Reading a minibinder's interface with ribosomal protein uL24

The starting design is a helical minibinder of 94 residues. It lays its fourth helix across the strands of its target, large ribosomal subunit protein uL24 from Clavibacter michiganensis subsp. michiganensis. The end of helix 2, the following loop and helix 3 add further contacts.

Target: MANIKKGDLVQVITGRTQAKGGDRGKQGKVLSVLVERNRVVVEGVNFITKHVRVGQTQRGSKTGGIETVEAPIHISNVALVDPESKKPTRVGFRTEQVEKDGVSKTVRVRYAKKSGKDL

Starting design: GEEERRRANRAFAAYLEALGRRYRRINIQLLKRYLLAFLRRYFGGPYDSAYRYLAAARDADEVEDFLVVLYRLLKNDPVMQRRFRRFIREREAQ

A model of the two together, with the target as the first chain:
Amino acid sequence: MANIKKGDLVQVITGRTQAKGGDRGKQGKVLSVLVERNRVVVEGVNFITKHVRVGQTQRGSKTGGIETVEAPIHISNVALVDPESKKPTRVGFRTEQVEKDGVSKTVRVRYAKKSGKDL
Amino acid sequence: GEEERRRANRAFAAYLEALGRRYRRINIQLLKRYLLAFLRRYFGGPYDSAYRYLAAARDADEVEDFLVVLYRLLKNDPVMQRRFRRFIREREAQ
């Protein structure tokens, strides 16, 4: 549906509420996109903890015993955030002709349907 | 140095991607078993969220999602990266 890109601001729209320990309603920046499996990694969302049992292997810093990383989630669990309203938005598309270095290229521009702002 | 660490990270990422693709063709549930065994030996085992996340994986896509988690957990840790590769080789030899 939407072409989610690294750096986009998204909101989690499925799953357990934050009051119940889930991620629904959290907003975060897309850290990576796993195109082949329709997954994204979103900052602050779907944390997995790391316990280090065998020595310290960090670059001169002590990691302690607990670190967190974000795990992938399916793109259907998130929606792009309207930069104006800061709420989840439906996405519209348009094509534009952009000339760069003498070459005309067709680009697809995403926009928030309510505000009309480019995403 | 920094360049050596980046090179090791890229090699490990490529290794994990290839591992996931290979076992998707061969037997993804076997890879899941190897990964769970690795987590039991070198992490907190069944009480860690990483172990529970992987244990809940139902298909190849979810096991490969865990390989993304594993990369992020072992990024910048060349000792553990080498240990993981050795662990897998040993399991494959059995």

All structures and binding effects described here are computed, and however plausible, none has been measured. Each step mutates the current lead, initially the starting design, and is compared with it.

1. What does L39A do, shortening a helix 2 leucine that has no steady contact with the target? Predicted binding is improved, and this becomes the current lead. A39 makes no steady contact either. Elsewhere, binder L73 gains target E67, while binder S49 loses a hydrogen bond to target T49. Any benefit is presumably indirect.

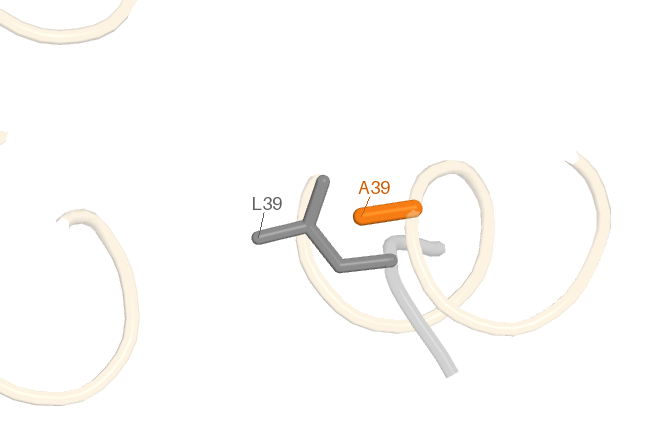
L39A, with the old side chain gray and the new one orange; target residues, blue in these close-ups, are too distant to appear. These views use one predicted model apiece and draw its polar contacts as dashes; a bond that most other predictions lack is treated as absent in the text.

2. How does helix 4 take E64M+D65R? Binder E64 rests against target R37, while D65 forms salt bridges with target R37 and R39 and touches P72. Predicted affinity decreases sharply, and no reliable binding arrangement emerges. A likely cause is placing a positive charge beside the target's arginines, though the mutations are not separated.

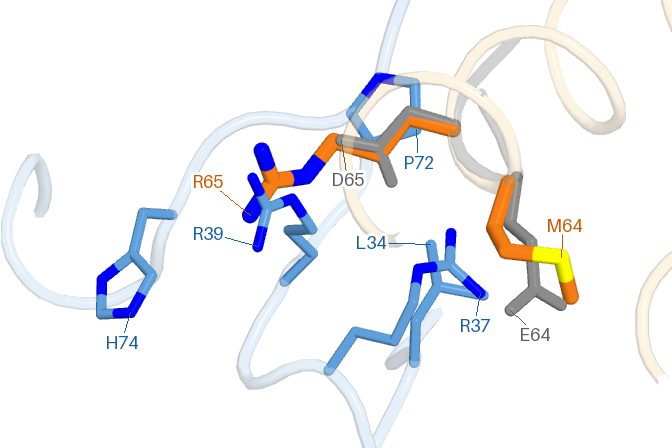
E64M+D65R laid onto the earlier design's pose, with target L34, R37, R39, P72 and H74.

3. What about E64L+L74F, where E64 leans on target R37 and L74 only grazes target K50? Predicted binding is essentially unchanged, so the lead stays. L64 and F74 keep those contacts. Binder D61 trades packing for a salt bridge with target R37, binder R72 gains target V41, and binder L73 loses target E67. Position 64 apparently can do without its charge.

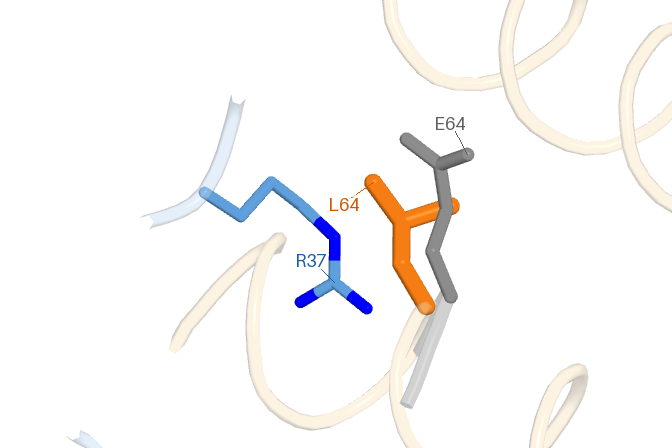
E64L beside target R37.

4. What follows from E62N, at a helix 4 glutamate that just brushes target R39? Predicted binding is greatly reduced, and the binder cannot be placed with confidence. So faint a contact hardly explains this. The acid may help by attracting the nearby target arginines or by steadying its own helix.

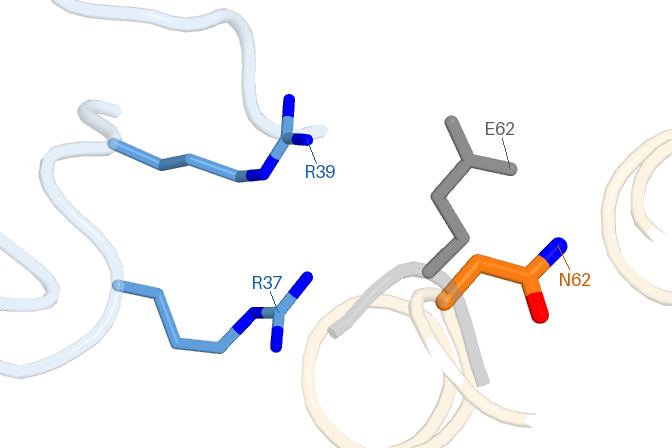
E62N with target R37 and R39.

5. Next, what comes of R72Y+L73I? Binder R72 lies against target V69 and holds target E70 by a salt bridge and a backbone hydrogen bond; L73 touches target K50, E67 and V69. Predicted affinity decreases steeply, leaving no trustworthy pose. Tyrosine cannot form that salt bridge, and isoleucine, branched near the backbone, may fit differently from leucine.

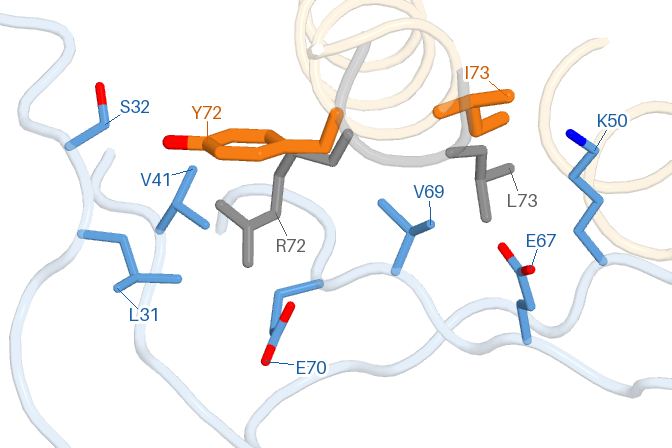
R72Y+L73I with target L31, S32, V41, K50, E67, V69 and E70.

6. How does R40V+R41N fare, replacing helix 2 arginines that in the current lead lightly touch target R53? Predicted binding is much reduced, with the docking left uncertain. The contacts say little about why. Valine and asparagine both favor helices less than arginine does, so this helix end may be disturbed.

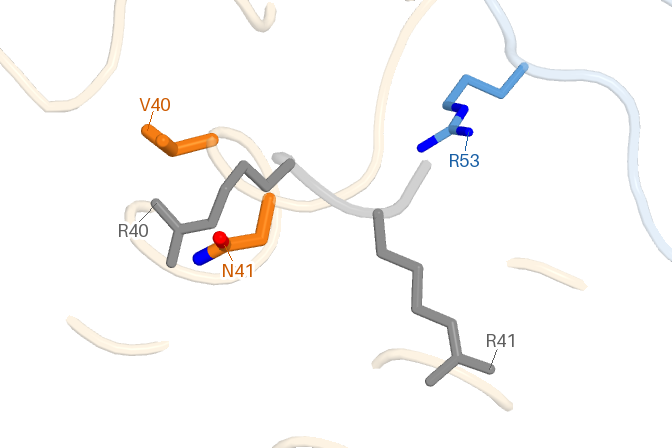
R40V+R41N laid onto the earlier design's pose, with target R53.

7. What happens with G44A+L73F? Loop residue G44 skims target H51 and R53, and L73 meets target K50, E67 and V69. Predicted affinity increases, and both mutations enter the current lead. A44 settles against target H51, while F73 keeps the leucine's partners and adds target I48, T49 and T68. Binder S49 regains its hydrogen bond to target T49. The ring probably covers this surface more fully, but the alanine may share the credit.

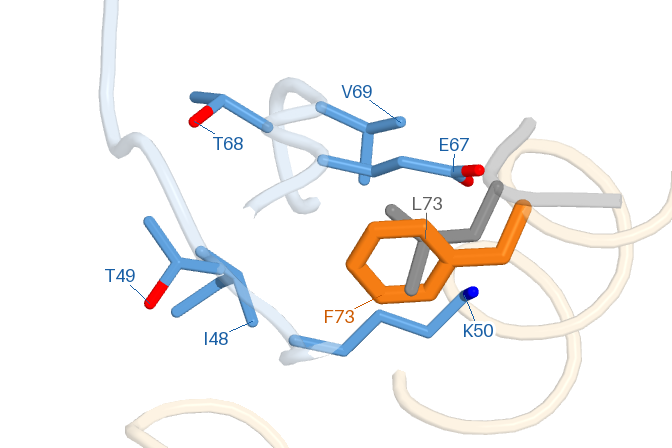
L73F with target I48, T49, K50, E67, T68 and V69.

8. Where does V69T+D77L lead? Binder V69 sits against target I48 and A71, and loop residue D77 is in glancing contact with target R59. Predicted binding is severely reduced, and no dependable complex results. Threonine resembles valine in shape but brings a hydroxyl to a nonpolar patch, a plausible cost; losing the aspartate may also matter.

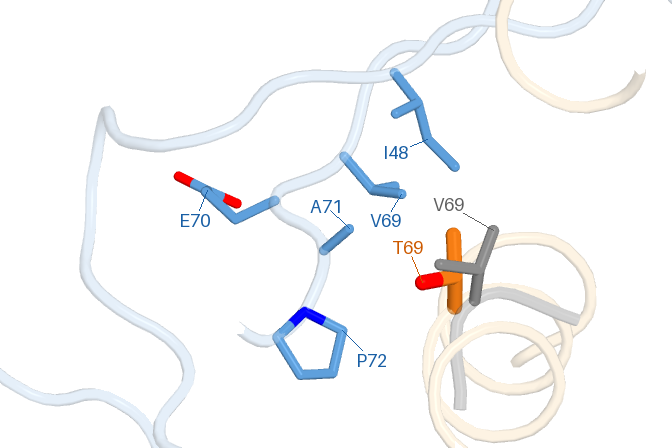
V69T with target I48, V69, E70, A71 and P72.

9. And D77Y alone, at that same aspartate near target R59? Predicted affinity decreases, so the lead is kept. Y77 only brushes target E67, and binder D48 stops resting against target H51. An acid may suit the neighborhood of that arginine better than an uncharged ring.

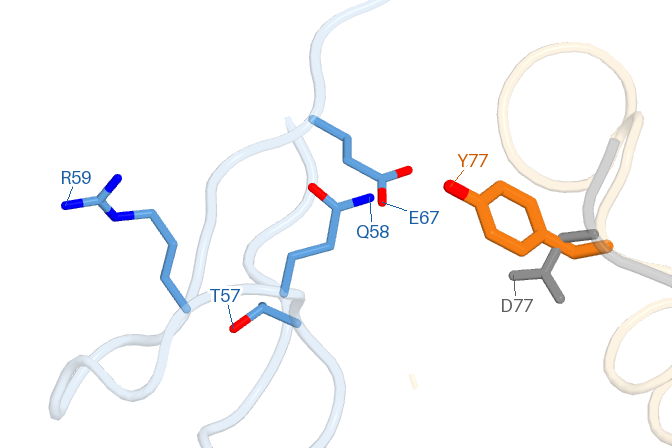
D77Y with target T57, Q58, R59 and E67.

10. What is the effect of Y42Q+D65L, given that Y42 grazes target H51 and D65 pairs with target R37 and R39? Predicted binding is heavily reduced, and the model finds no convincing placement. Leucine, like arginine in step 2, cannot keep those salt bridges. This suggests position 65 needs its acid, although it changes alongside another residue both times.

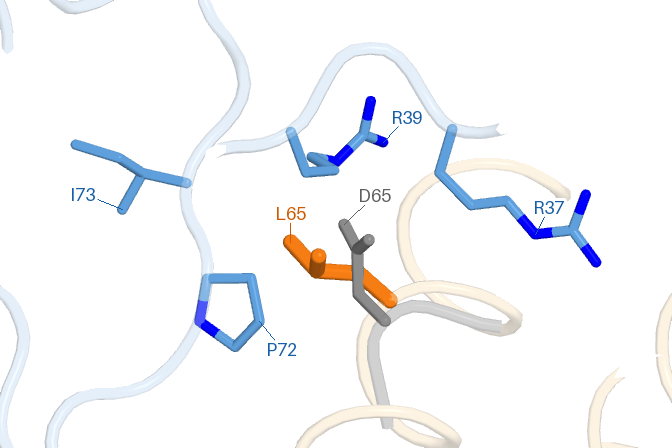
D65L with target R37, R39, P72 and I73.

11. How about R21W+R72N? Binder R21, in helix 1, has no steady target contact, while R72 engages target V69 and E70. The result is a large decrease in predicted affinity. W21 finds no lasting partner, and N72 keeps target V69 but loses both bonds to E70. Asparagine is short and neutral, which probably accounts for part of the drop.

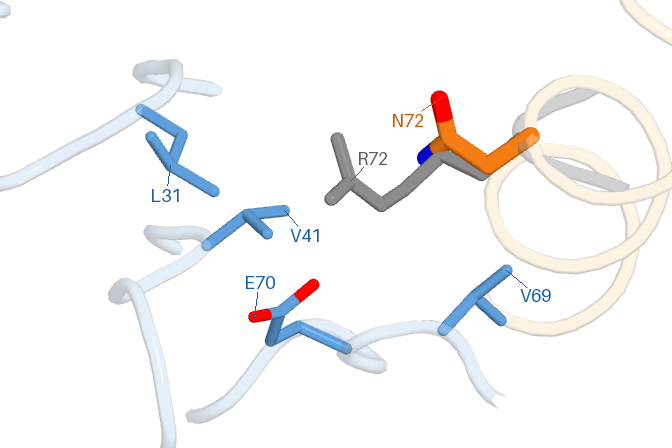
R72N with target L31, V41, V69 and E70.

12. What does Y53L+V68L bring? Binder Y53, in helix 3, covers target I48 and A71, and V68 fits against target L34 and P72. Predicted binding is strongly reduced, with no well-defined pose. Both replacements are hydrophobic, so shape may be the issue: one gives up a flat ring and the other adds length.

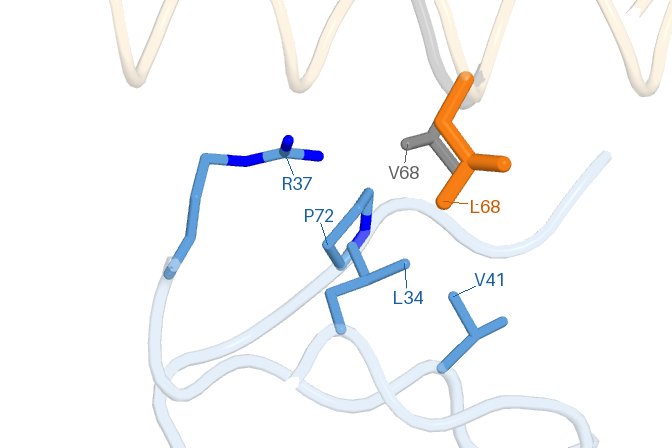
V68L with target L34, R37, V41 and P72.

13. What results from R21Y+D77I, changing the helix 1 arginine without a steady partner and the aspartate near target R59? Predicted affinity decreases markedly. Neither new residue holds a target contact; binder S49 loses a hydrogen bond to target T49, and binder D61 loses its packing against target R37. The lost charges may matter, but the contacts leave the size of the drop unexplained.

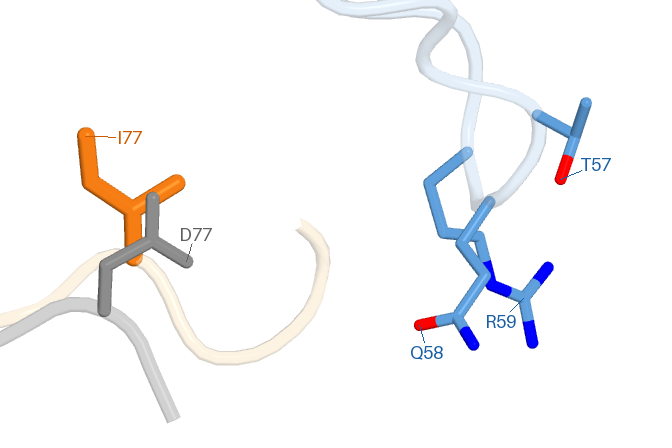
D77I with target T57, Q58 and R59.

14. How does the interface respond to V68R+R72N, where V68 touches target L34 and P72, and R72 bonds to target E70? Predicted binding is reduced by a wide margin. R68 retains target L34 but not P72, N72 again lacks the bonds to target E70, and binder D48 loses packing and a hydrogen bond with target H51. A long, charged side chain probably suits the nonpolar spot at 68 poorly, though R72N could explain the loss itself.

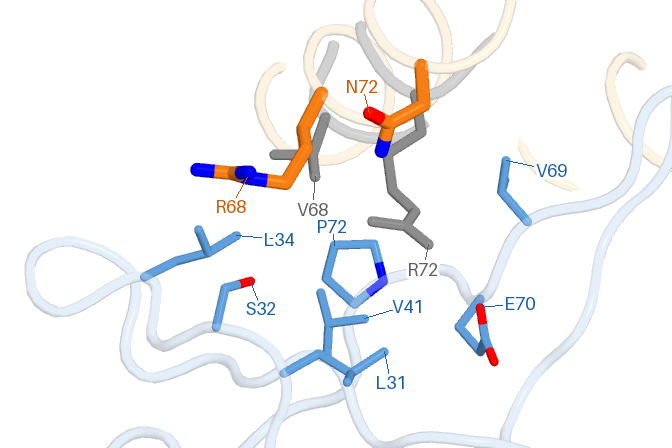
V68R+R72N with target L31, S32, L34, V41, V69, E70 and P72.

15. What of D48S+E62W? Loop residue D48 lies against target K50 and H51, hydrogen bonding to the histidine's backbone and side chain, while E62 skims target R39. Predicted affinity decreases drastically, and the binder's position becomes uncertain. Serine may be too short to keep those bonds, and, as in step 4, the acid at 62 is gone.

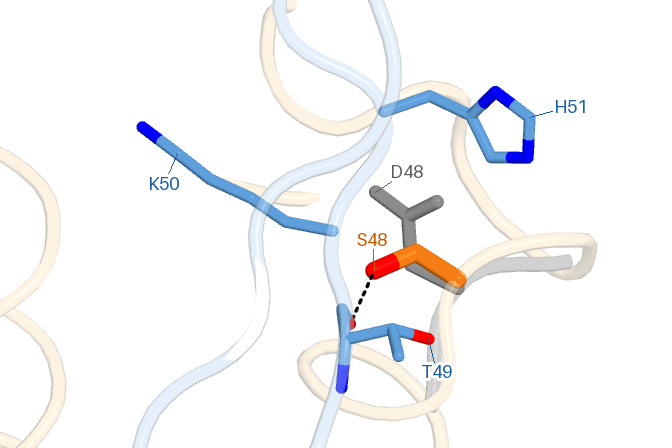
D48S with target T49, K50 and H51.

16. What does F43Y+S49E do? Loop residue F43 rests on target K50, and S49, in helix 3, hydrogen bonds to the backbone and side chain of target T49. Predicted binding is improved, and the pair is carried forward. Y43 keeps target K50 and makes a backbone hydrogen bond to target R53. E49 preserves the bonds to target T49 and adds packing against it and I48, while binder A50 gains target K50. Glutamate's longer reach may help, though neither mutation is tried alone.

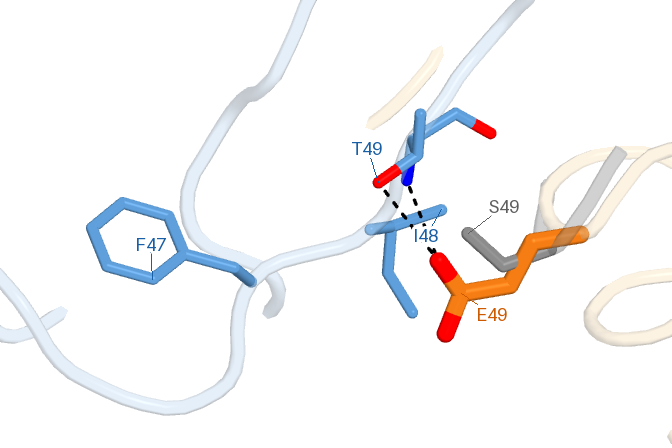
S49E with target F47, I48 and T49.

The best design overall combines L39A+F43Y+G44A+S49E+L73F. Its predicted binding is greatly improved over the start, and its interface is modelled with confidence.

Final design: GEEERRRANRAFAAYLEALGRRYRRINIQLLKRYLLAFARRYYAGPYDEAYRYLAAARDADEVEDFLVVLYRFLKNDPVMQRRFRRFIREREAQ

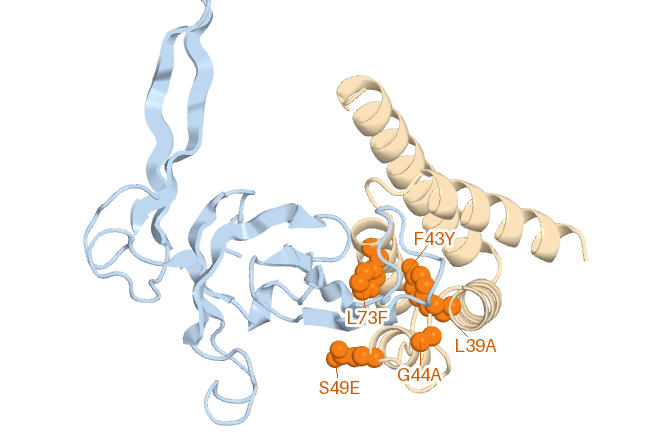
The final complex, with the target pale blue, the binder pale orange and side chains that differ from the start as orange spheres.

So what does this target want? The predictions favor charge pairing around a nonpolar center, although most evidence comes from paired mutations. Binder D65 meets target R37 and R39, with E62 nearby, and binder R72 holds target E70. Between them, they favor compact valines at binder 68 and 69, against target L34, P72 and A71, flanked by aromatic rings at binder 53 and 73 that reach target I48.

Along target T49 to R53, the predictions favor hydrogen-bonding acids at binder 48 and 49, tyrosine at 43, alanine at 44 and the original arginines at 40 and 41. Binder R21 and D77 also look worth keeping: in the final model they bond to target E36 and Q58, respectively. Position 64 appears to tolerate leucine. The changes to avoid are removing the acids at 48, 62, 65 or 77, replacing R72, enlarging V68 and making V69 polar.